Biochemist: The target is a predicted ATPase from Flavobacteriaceae, or possibly one domain of it.
Its sequence is: MNHKKIVITGGPSTGKTSVIQQLEQQGFHCMEEVVRKMTADKLFEEDSEAFATNPIISVSDPLQFNLNLLEQRIAQYRSAAESKEKIVFFDRGVPDIMGYMQCFGQPYGELFERAGKEIRYDLVFLMPPWQEIHTVDTERFENFEESIQIDACLAKVYRNFGYDPVSVPKIGVADRVDFILDWINKI
The starting minibinder, 63 residues long, is: MSKESKKEKEMIKKIKNLIKNADFQVFYMTQDVKDGEKRKKIRKKLKKELDKEIEKVIKEFKQ

Here is the predicted structure of the unmutated complex.
């Protein structure tokens, strides 16, 4: 039984979360976003014992931080193989790690290259930067130009790993979901 | 260039790299978090970790 493995990716403030929530509400199986699990409230409370025994943050060792992310996304991919659903959506994919590394000037070596080649998704959707919904938030992402740079990095990295990312139109959430599902029906 | 000047340049480089790493990790961990209070908690935690690492570098420089 062949499961279709669908990645939905994009920079911040692109409407990605709303699209994922709508897909979930329609009953589709969406794998939990890996970083959201890492940011559970208990893990980020001061003096948290859970954080001390499983620290994912590694300010002094950026390679270790990215290796932790890679491990978690590979585990997520393998877990999806156990799904009985015909379609499984991923909120970001393995190549996202390398795209952000490149965007922030961190080269990646053969381990990451091999993982990106071995992990195979069926279709990749890219949520473009969208000025009208871009949230100005000094705590999060400071300007729209950075959103454009992130979008370019994500598009490039997915192409490097053999995908042709499909840009999702800047339209309402329900119409975006219809667009995505129509594309999936063509494969 | 003197030994002390080279040692100072190395310390500054290490601190700049720590700041860059923390900025990257803050961005990565907050980009998909809608709740502003949760984003603040994440930034506070990473800032505390950054401060700890900077203090380690300064301590190494003094020795």
């Amino acid at each position: 039984m062949n499961h279709k493995k669908i990645v939905i990716t994009g920079g911040p403030s692109t409407g990605k979360t709303s699209v994922i929530q709508q897909l979930e509400q329609q009953g589709f199986h969406c794998m939990e976003e890996v970083v959201r699990k890492m940011t559970a409230d208990k893990l980020f409370e001061e003096d948290s014992e859970a954080f001390a025994t499983n620290p994912i943050i590694s300010v002094s060792d950026p390679l270790q931080f990215n290796l932790n992310l890679l491990e978690q996304r590979i585990a997520q991919y393998r877990s999806a193989a156990e799904s009985k659903e015909k379609i499984v959506f991923f909120d970001r994919g393995v190549p996202d790690i390398m795209g952000y590394m490149q965007c922030f000037g961190q080269p990646y070596g053969e381990l990451f290259e091999r993982a990106g080649k071995e992990i195979r998704y069926d279709l990749v959707f890219l949520m473009p930067p969208w000025q009208e919904i871009h949230t100005v938030d000094t705590e999060r992402f400071e300007n729209f130009e950075e959103s454009i740079q992130i979008d370019a990095c994500l598009a490039k990295v997915y192409r490097n790993f053999g995908y042709d990312p499909v840009s999702v139109p800047k339209i309402g959430v329900a119409d975006r979901v219809d667009f995505i599902l129509d594309w999936i029906n063509k494969i | 260039m003197s030994k002390e000047s080279k040692k100072e340049k190395e310390m500054i480089k290490k601190i700049k790299n720590l700041i860059k790493n923390a900025d990257f990790q803050v961005f990565y961990m907050t980009q998909d978090v809608k709740d502003g209070e949760k984003r603040k908690k994440i930034r506070k935690k990473l800032k505390k970790e950054l401060d700890k690492e900077i203090e380690k570098v300064i301590k190494e420089f003094k020795q």
What is the site like?

Structural biologist: It combines hydrophobic target residues, including I57, V59, F65, Y100 and F104, with charged ones such as K16, R92 and E139. The binder presents two helices and their connecting loop. All the structures and binding effects here, however plausible, are computed rather than measured.

Biochemist: The first design substitutes Y28V and K34Q in the binder. What happens?

Structural biologist: Y28, in the first helix, lies against the target's V35, F65, L69 and Y100, while loop residue K34 touches target T17. Predicted affinity rises, and this becomes the baseline. V28 keeps only F65, Q34 hydrogen bonds to T17, and binder F24 gains contact with target N66 and M101. A smaller side chain may let the helix settle, but the new hydrogen bond could equally be responsible.

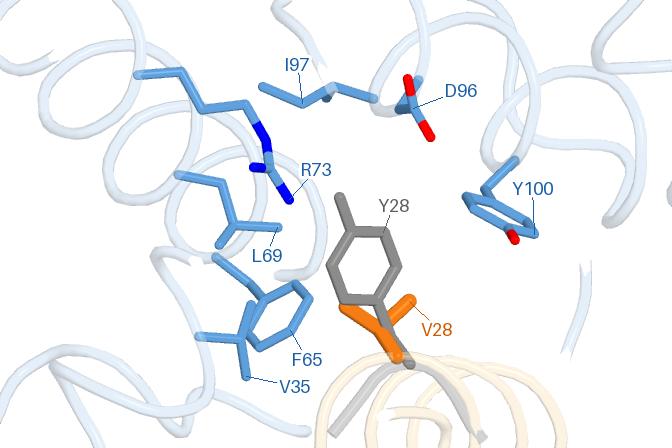
Y28V near target V35, F65, L69 and Y100, with the old side chain gray, the new one orange and target residues blue. Throughout, dashed lines are the polar contacts of just the one model drawn; the text counts only contacts that most of the models share.

Biochemist: What about V26I with K38E?

Structural biologist: V26 makes no lasting contact, and K38, in the second helix, grazes target F44. Predicted affinity is essentially unchanged, so neither is kept. I26 stays clear of the target, while E38 forms a salt bridge with target R36. An exposed ion pair may gain little over the same charges in water.

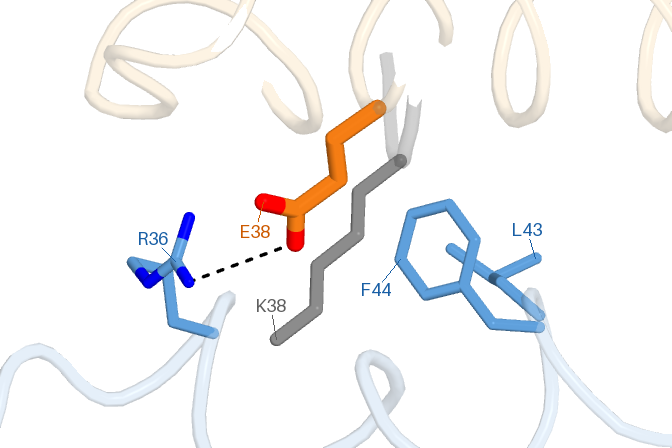
K38E with target R36, L43 and F44.

Biochemist: And D23K with M29L?

Structural biologist: Both are in the first helix, where D23 has no regular partner and M29 meets target V35, I57 and F65. Predicted affinity holds level, and the baseline stays. K23 finds no partner either, and L29 retains only F65, so methionine's longer reach seems dispensable.

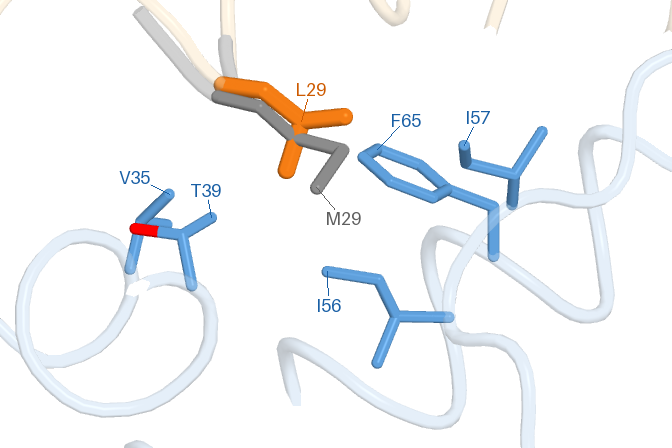
M29L with target V35, I57 and F65.

Biochemist: How does the second helix take E49R and L50M?

Structural biologist: E49 rests against target F51 and I57, and L50 brushes V59. The design is predicted to bind more weakly and is dropped. R49 hydrogen bonds to the target backbone at F51 and A52, and M50 reaches I57 and V59, but binder E53 loses target S60. The longer side chains may disturb the fit along this target loop.

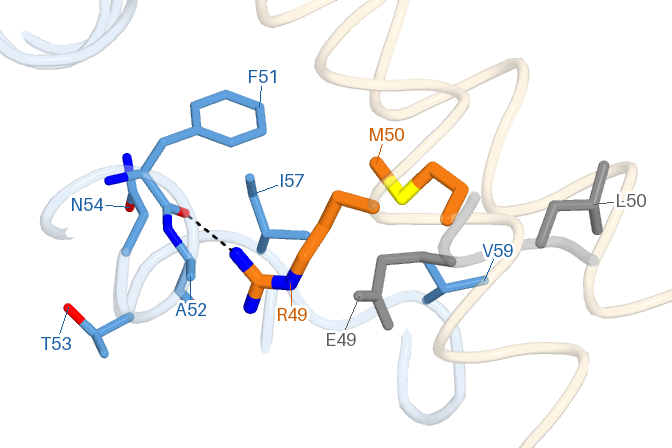
E49R and L50M with target F51, A52, I57 and V59.

Biochemist: What does K3G do?

Structural biologist: K3 is near the start of the first helix, away from the target. There is no appreciable change in predicted affinity, and lysine stays. G3 also touches nothing on the target. Glycine generally destabilizes helices, but that probably matters little near an end.

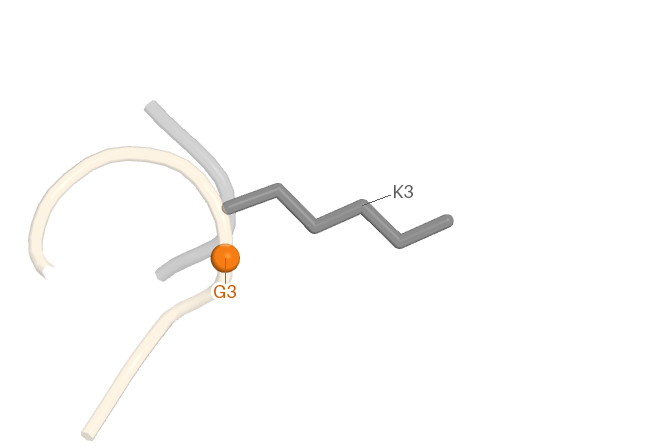
K3G, with no target residue close enough to be drawn.

Biochemist: Next come Q31D and L46M.

Structural biologist: Q31, in the loop, nestles against target R92 and Y100 and hydrogen bonds to both. L46, in the second helix, touches target I57. Predicted affinity falls, so both are discarded. D31 forms a salt bridge with R92, still bonds to Y100 and meets P12, while M46 adds V59. Removing water from a charge beside binder D32 may be costly, though either substitution could be at fault.

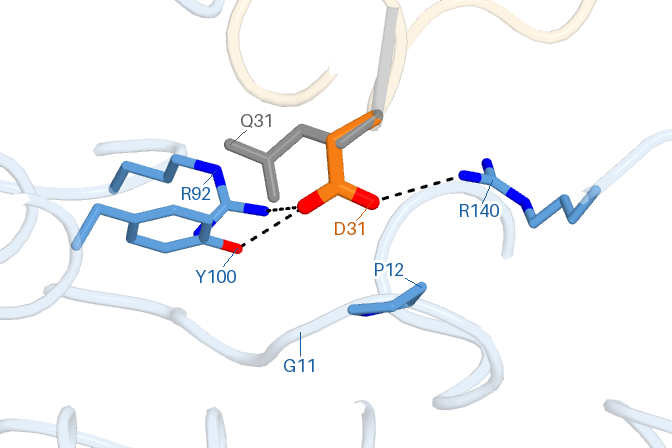
Q31D with target P12, R92 and Y100.

Biochemist: What of F24Y together with D32S?

Structural biologist: F24, in the first helix, sits among target F65, N66, Y100, M101, F104 and Q106. Loop residue D32 forms salt bridges with target K16 and R92. This design is predicted to bind more weakly and is set aside. Y24 hydrogen bonds to N66 but loses M101, and S32 gives up the salt bridges. Losing that charge pairing is a likely cause, although the added hydroxyl may contribute.

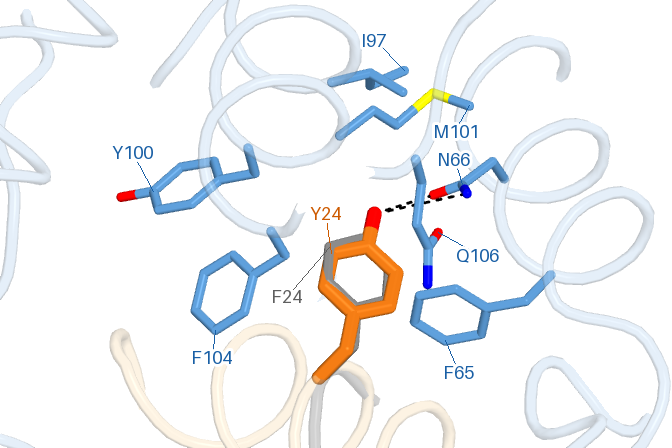
F24Y with target F65, N66, Y100, M101 and F104.

Biochemist: And F27V by itself?

Structural biologist: F27, in the first helix, spans target P12, Y100, F104, F141 and I150. Predicted affinity stays about the same, leaving the baseline in place. V27 keeps just Y100 and F104, while binder V28 gains Y100 and binder N21 hydrogen bonds to target Q106. Those adjustments may offset the missing ring.

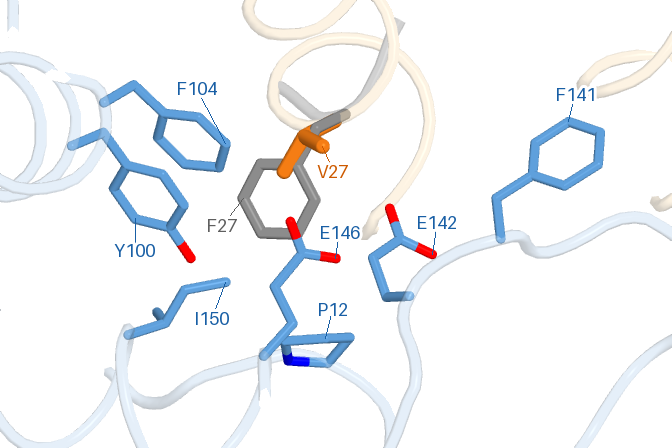
F27V with target P12, Y100, F104, F141 and I150.

Biochemist: What happens with K40R?

Structural biologist: K40, in the second helix, only skims target E139. The design is predicted to bind about as tightly, and is not adopted. R40 forms a salt bridge with E139, but binder L46 loses target I57. Again, a new ion pair brings no evident net gain.

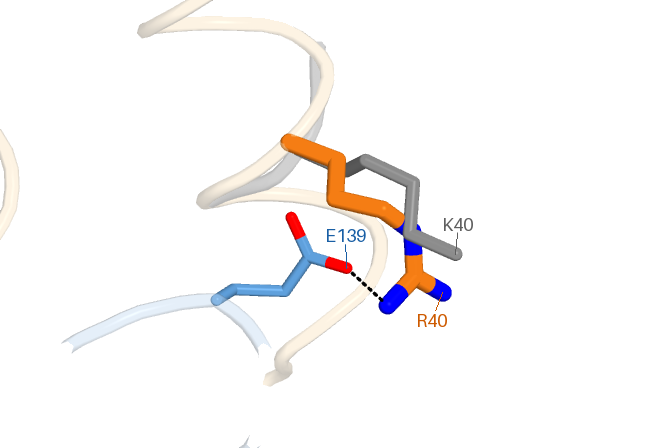
K40R with target E139.

Biochemist: Now Q25F, paired with M29L.

Structural biologist: Q25, in the first helix, touches target F65 and hydrogen bonds to the backbone of S58. M29 still meets target V35, I57 and F65. The design is predicted to bind more tightly, and both substitutions enter the baseline. F25 fits against target I57, S58, V59, P62 and F65, while L29 keeps F65. Covering that largely nonpolar patch is the likelier benefit, since M29L made no difference alongside D23K, but Q25F is not tested alone.

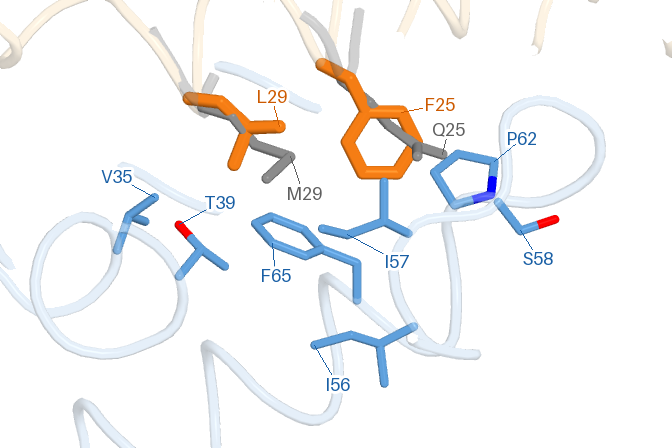
Q25F and M29L with target I57, S58, P62 and F65.

Biochemist: What does reversing a charge with E37R do?

Structural biologist: E37, early in the second helix, sits near the like charge of target E139. Predicted affinity falls sharply, so glutamate stays. R37 hardly reaches E139, binder Q34 loses its hydrogen bond to target T17, and binder K20 leaves target F104. The contacts don't fully explain so large a drop. Perhaps another positive charge unsettles this already basic stretch of the binder.

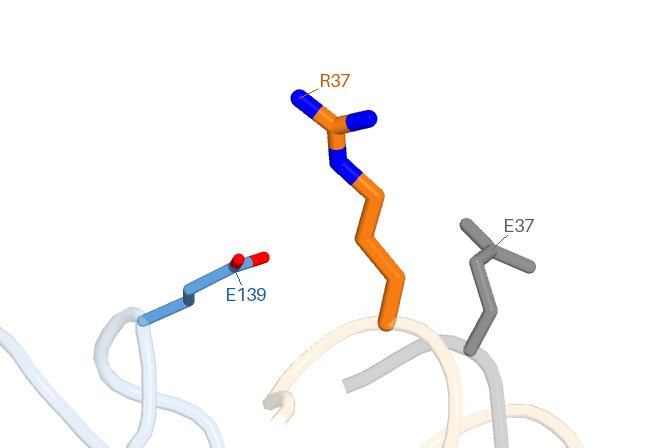
E37R with target E139.

Biochemist: How about K41R and L50A?

Structural biologist: Both second-helix residues make only glancing contact, K41 with target F44 and L50 with target V59. The design is predicted to bind far more weakly and is rejected. R41 has no consistent partner, and A50 meets target I56. Binder F25 shifts from target I57 toward P55 and I56, and binder Q31 no longer lies against target R92. This suggests a wider rearrangement, without showing which substitution drives it.

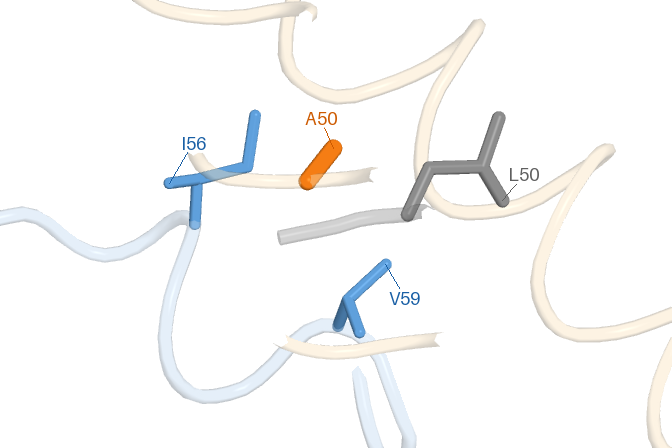
L50A with target I56 and V59.

Biochemist: And K20H with F24Q, in the first helix?

Structural biologist: K20 leans on target F104, and F24 now contacts target P62, F65, Y100, F104 and Q106. Predicted affinity falls steeply, and the baseline stands. H20 hydrogen bonds to the backbone of F104 and Q24 to Q106, but Q24 loses P62, F65 and Y100. Polar bonds probably cannot replace a ring seated among aromatic neighbours, though H20 may share the blame.

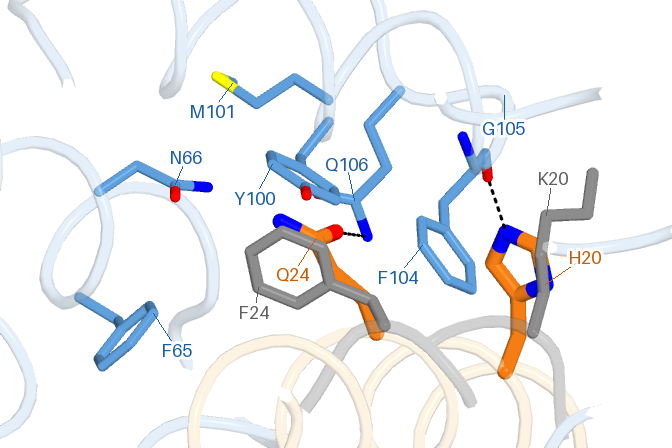
F24Q and K20H with target F65, Y100, F104 and Q106.

Biochemist: What follows from L18H and F25K?

Structural biologist: L18, also in the first helix, covers target V59 and S60, and F25 occupies its patch between target I57 and F65. There is a large fall in predicted affinity, so neither is retained. H18 loses contact, and binder N21 lets go of V59. K25 hydrogen bonds to the backbone of I57 and V59 but loses P62. Together they probably strip away too much hydrophobic cover.

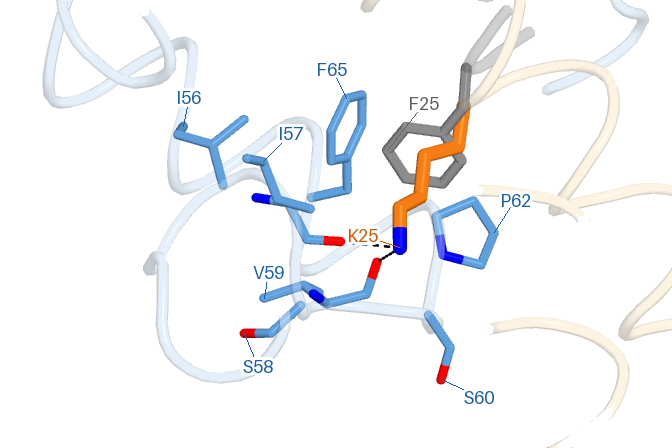
F25K with target I57, V59, P62 and F65.

Biochemist: What about F27T?

Structural biologist: Here F27 touches target P12, Y100, F104, E142 and I150. Predicted affinity rises, making this the baseline. T27 keeps Y100 and F104, binder V26 reaches target F141, and binder K38 bonds to the target's T39 backbone and D41. A small residue may leave room for these adjustments. Valine kept the same partners without a gain, but on an earlier baseline, so the hydroxyl cannot be credited with certainty.

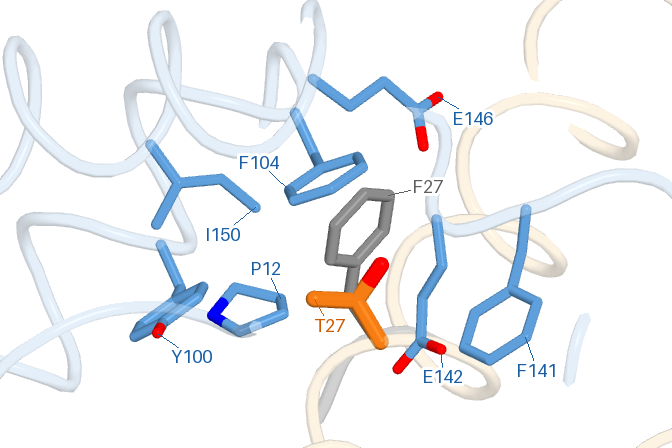
F27T with target P12, Y100, F104, E142 and I150.

Biochemist: And F25W with I42V?

Structural biologist: F25 contacts target I57, S58, V59, P62 and F65, while I42, in the second helix, rests on target F44. The pair is predicted to bind much more weakly and is not carried forward. W25 hydrogen bonds to the S58 backbone but loses V59, and binder L29 slips off target T39 and I57. V42 still touches F44. Tryptophan may be too bulky, though the shorter valine could also matter.

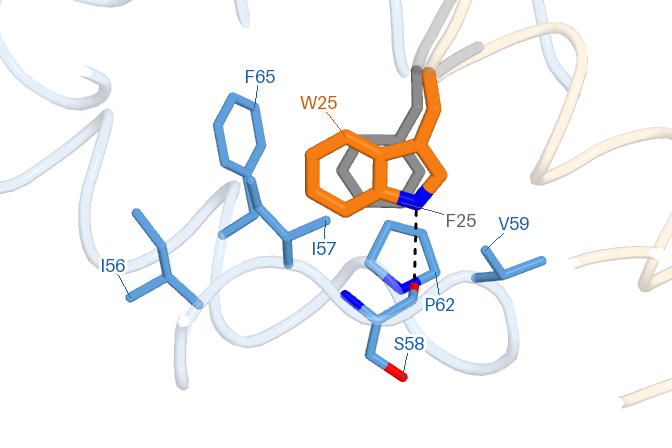
F25W with target I57, S58, V59, P62 and F65.

Biochemist: What does T30D do?

Structural biologist: T30, at the end of the first helix, lightly touches target E142. Predicted affinity falls, so threonine remains. D30 forms a salt bridge with target R140 but also sits close to E142, whose repulsion may outweigh the attraction.

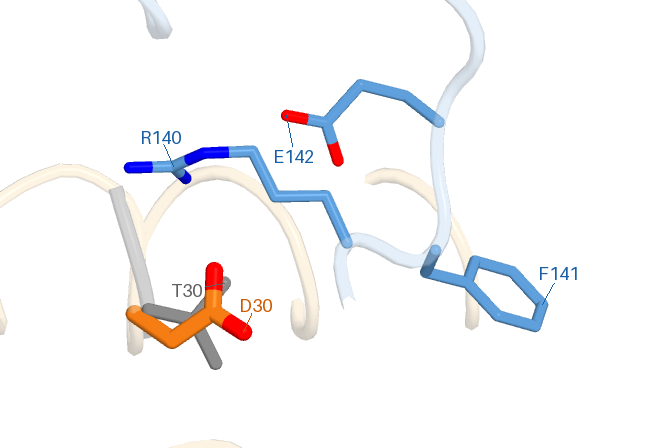
T30D with target R140, F141 and E142.

Biochemist: What about combining D23K and L50A?

Structural biologist: D23 now touches target F104 near the like charge of E146, and L50 grazes target V59. Predicted affinity hardly moves, and the baseline is kept. K23 only brushes F104 and E146, and A50 has similarly faint contact with V59. Alanine's apparent tolerance here points toward K41R, or the combination, in the earlier drop, although the baselines differ.

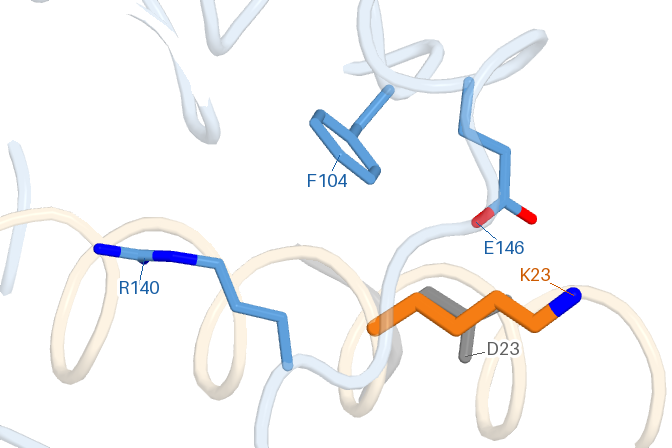
D23K with target F104, R140 and E146.

Biochemist: Which design is best overall?

Structural biologist: The one carrying Q25F, F27T, Y28V, M29L and K34Q. It is predicted to bind far more tightly than the start, with a confidently modelled interface.
Its sequence is: MSKESKKEKEMIKKIKNLIKNADFFVTVLTQDVQDGEKRKKIRKKLKKELDKEIEKVIKEFKQ

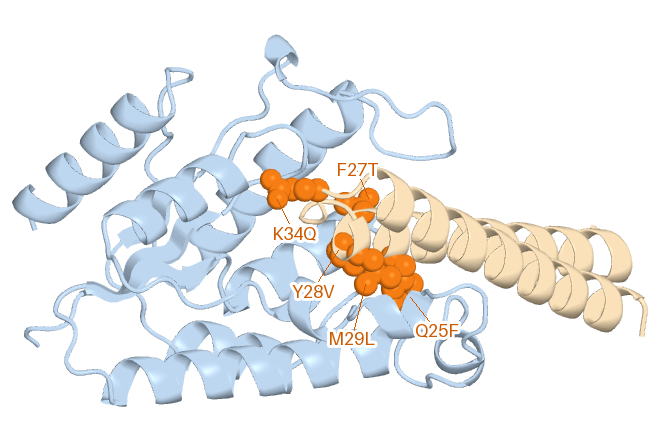
The final complex, with the target pale blue, the binder pale orange and side chains that differ from the start as orange spheres.

Biochemist: So what does this target want from a binder?

Structural biologist: The predictions favor a hydrophobic face on the first helix, with phenylalanine at binder positions 24 and 25 against target P62, F65 and their neighbours, and L18 covering target V59. Beside them, they favor smaller residues, T27 and V28, against target Y100, with leucine or methionine at 29.

In the binder's loop, the favored design has neutral Q31 bonding to target R92 and Y100, acidic D32 pairing with target K16 and R92, and Q34 at target T17. In the second helix, I42, K45 and L46 cover target F44 and F51.

The predictions argue against arginine at binder position 37 and aspartate at 30. Less certainly, because the substitutions come in pairs, they disfavor polar residues at 18, 24 and 25, tryptophan at 25, aspartate at 31, loss of the charge at 32, and arginine at 41 or 49. Extra salt bridges at the edges bring no predicted gain in these designs.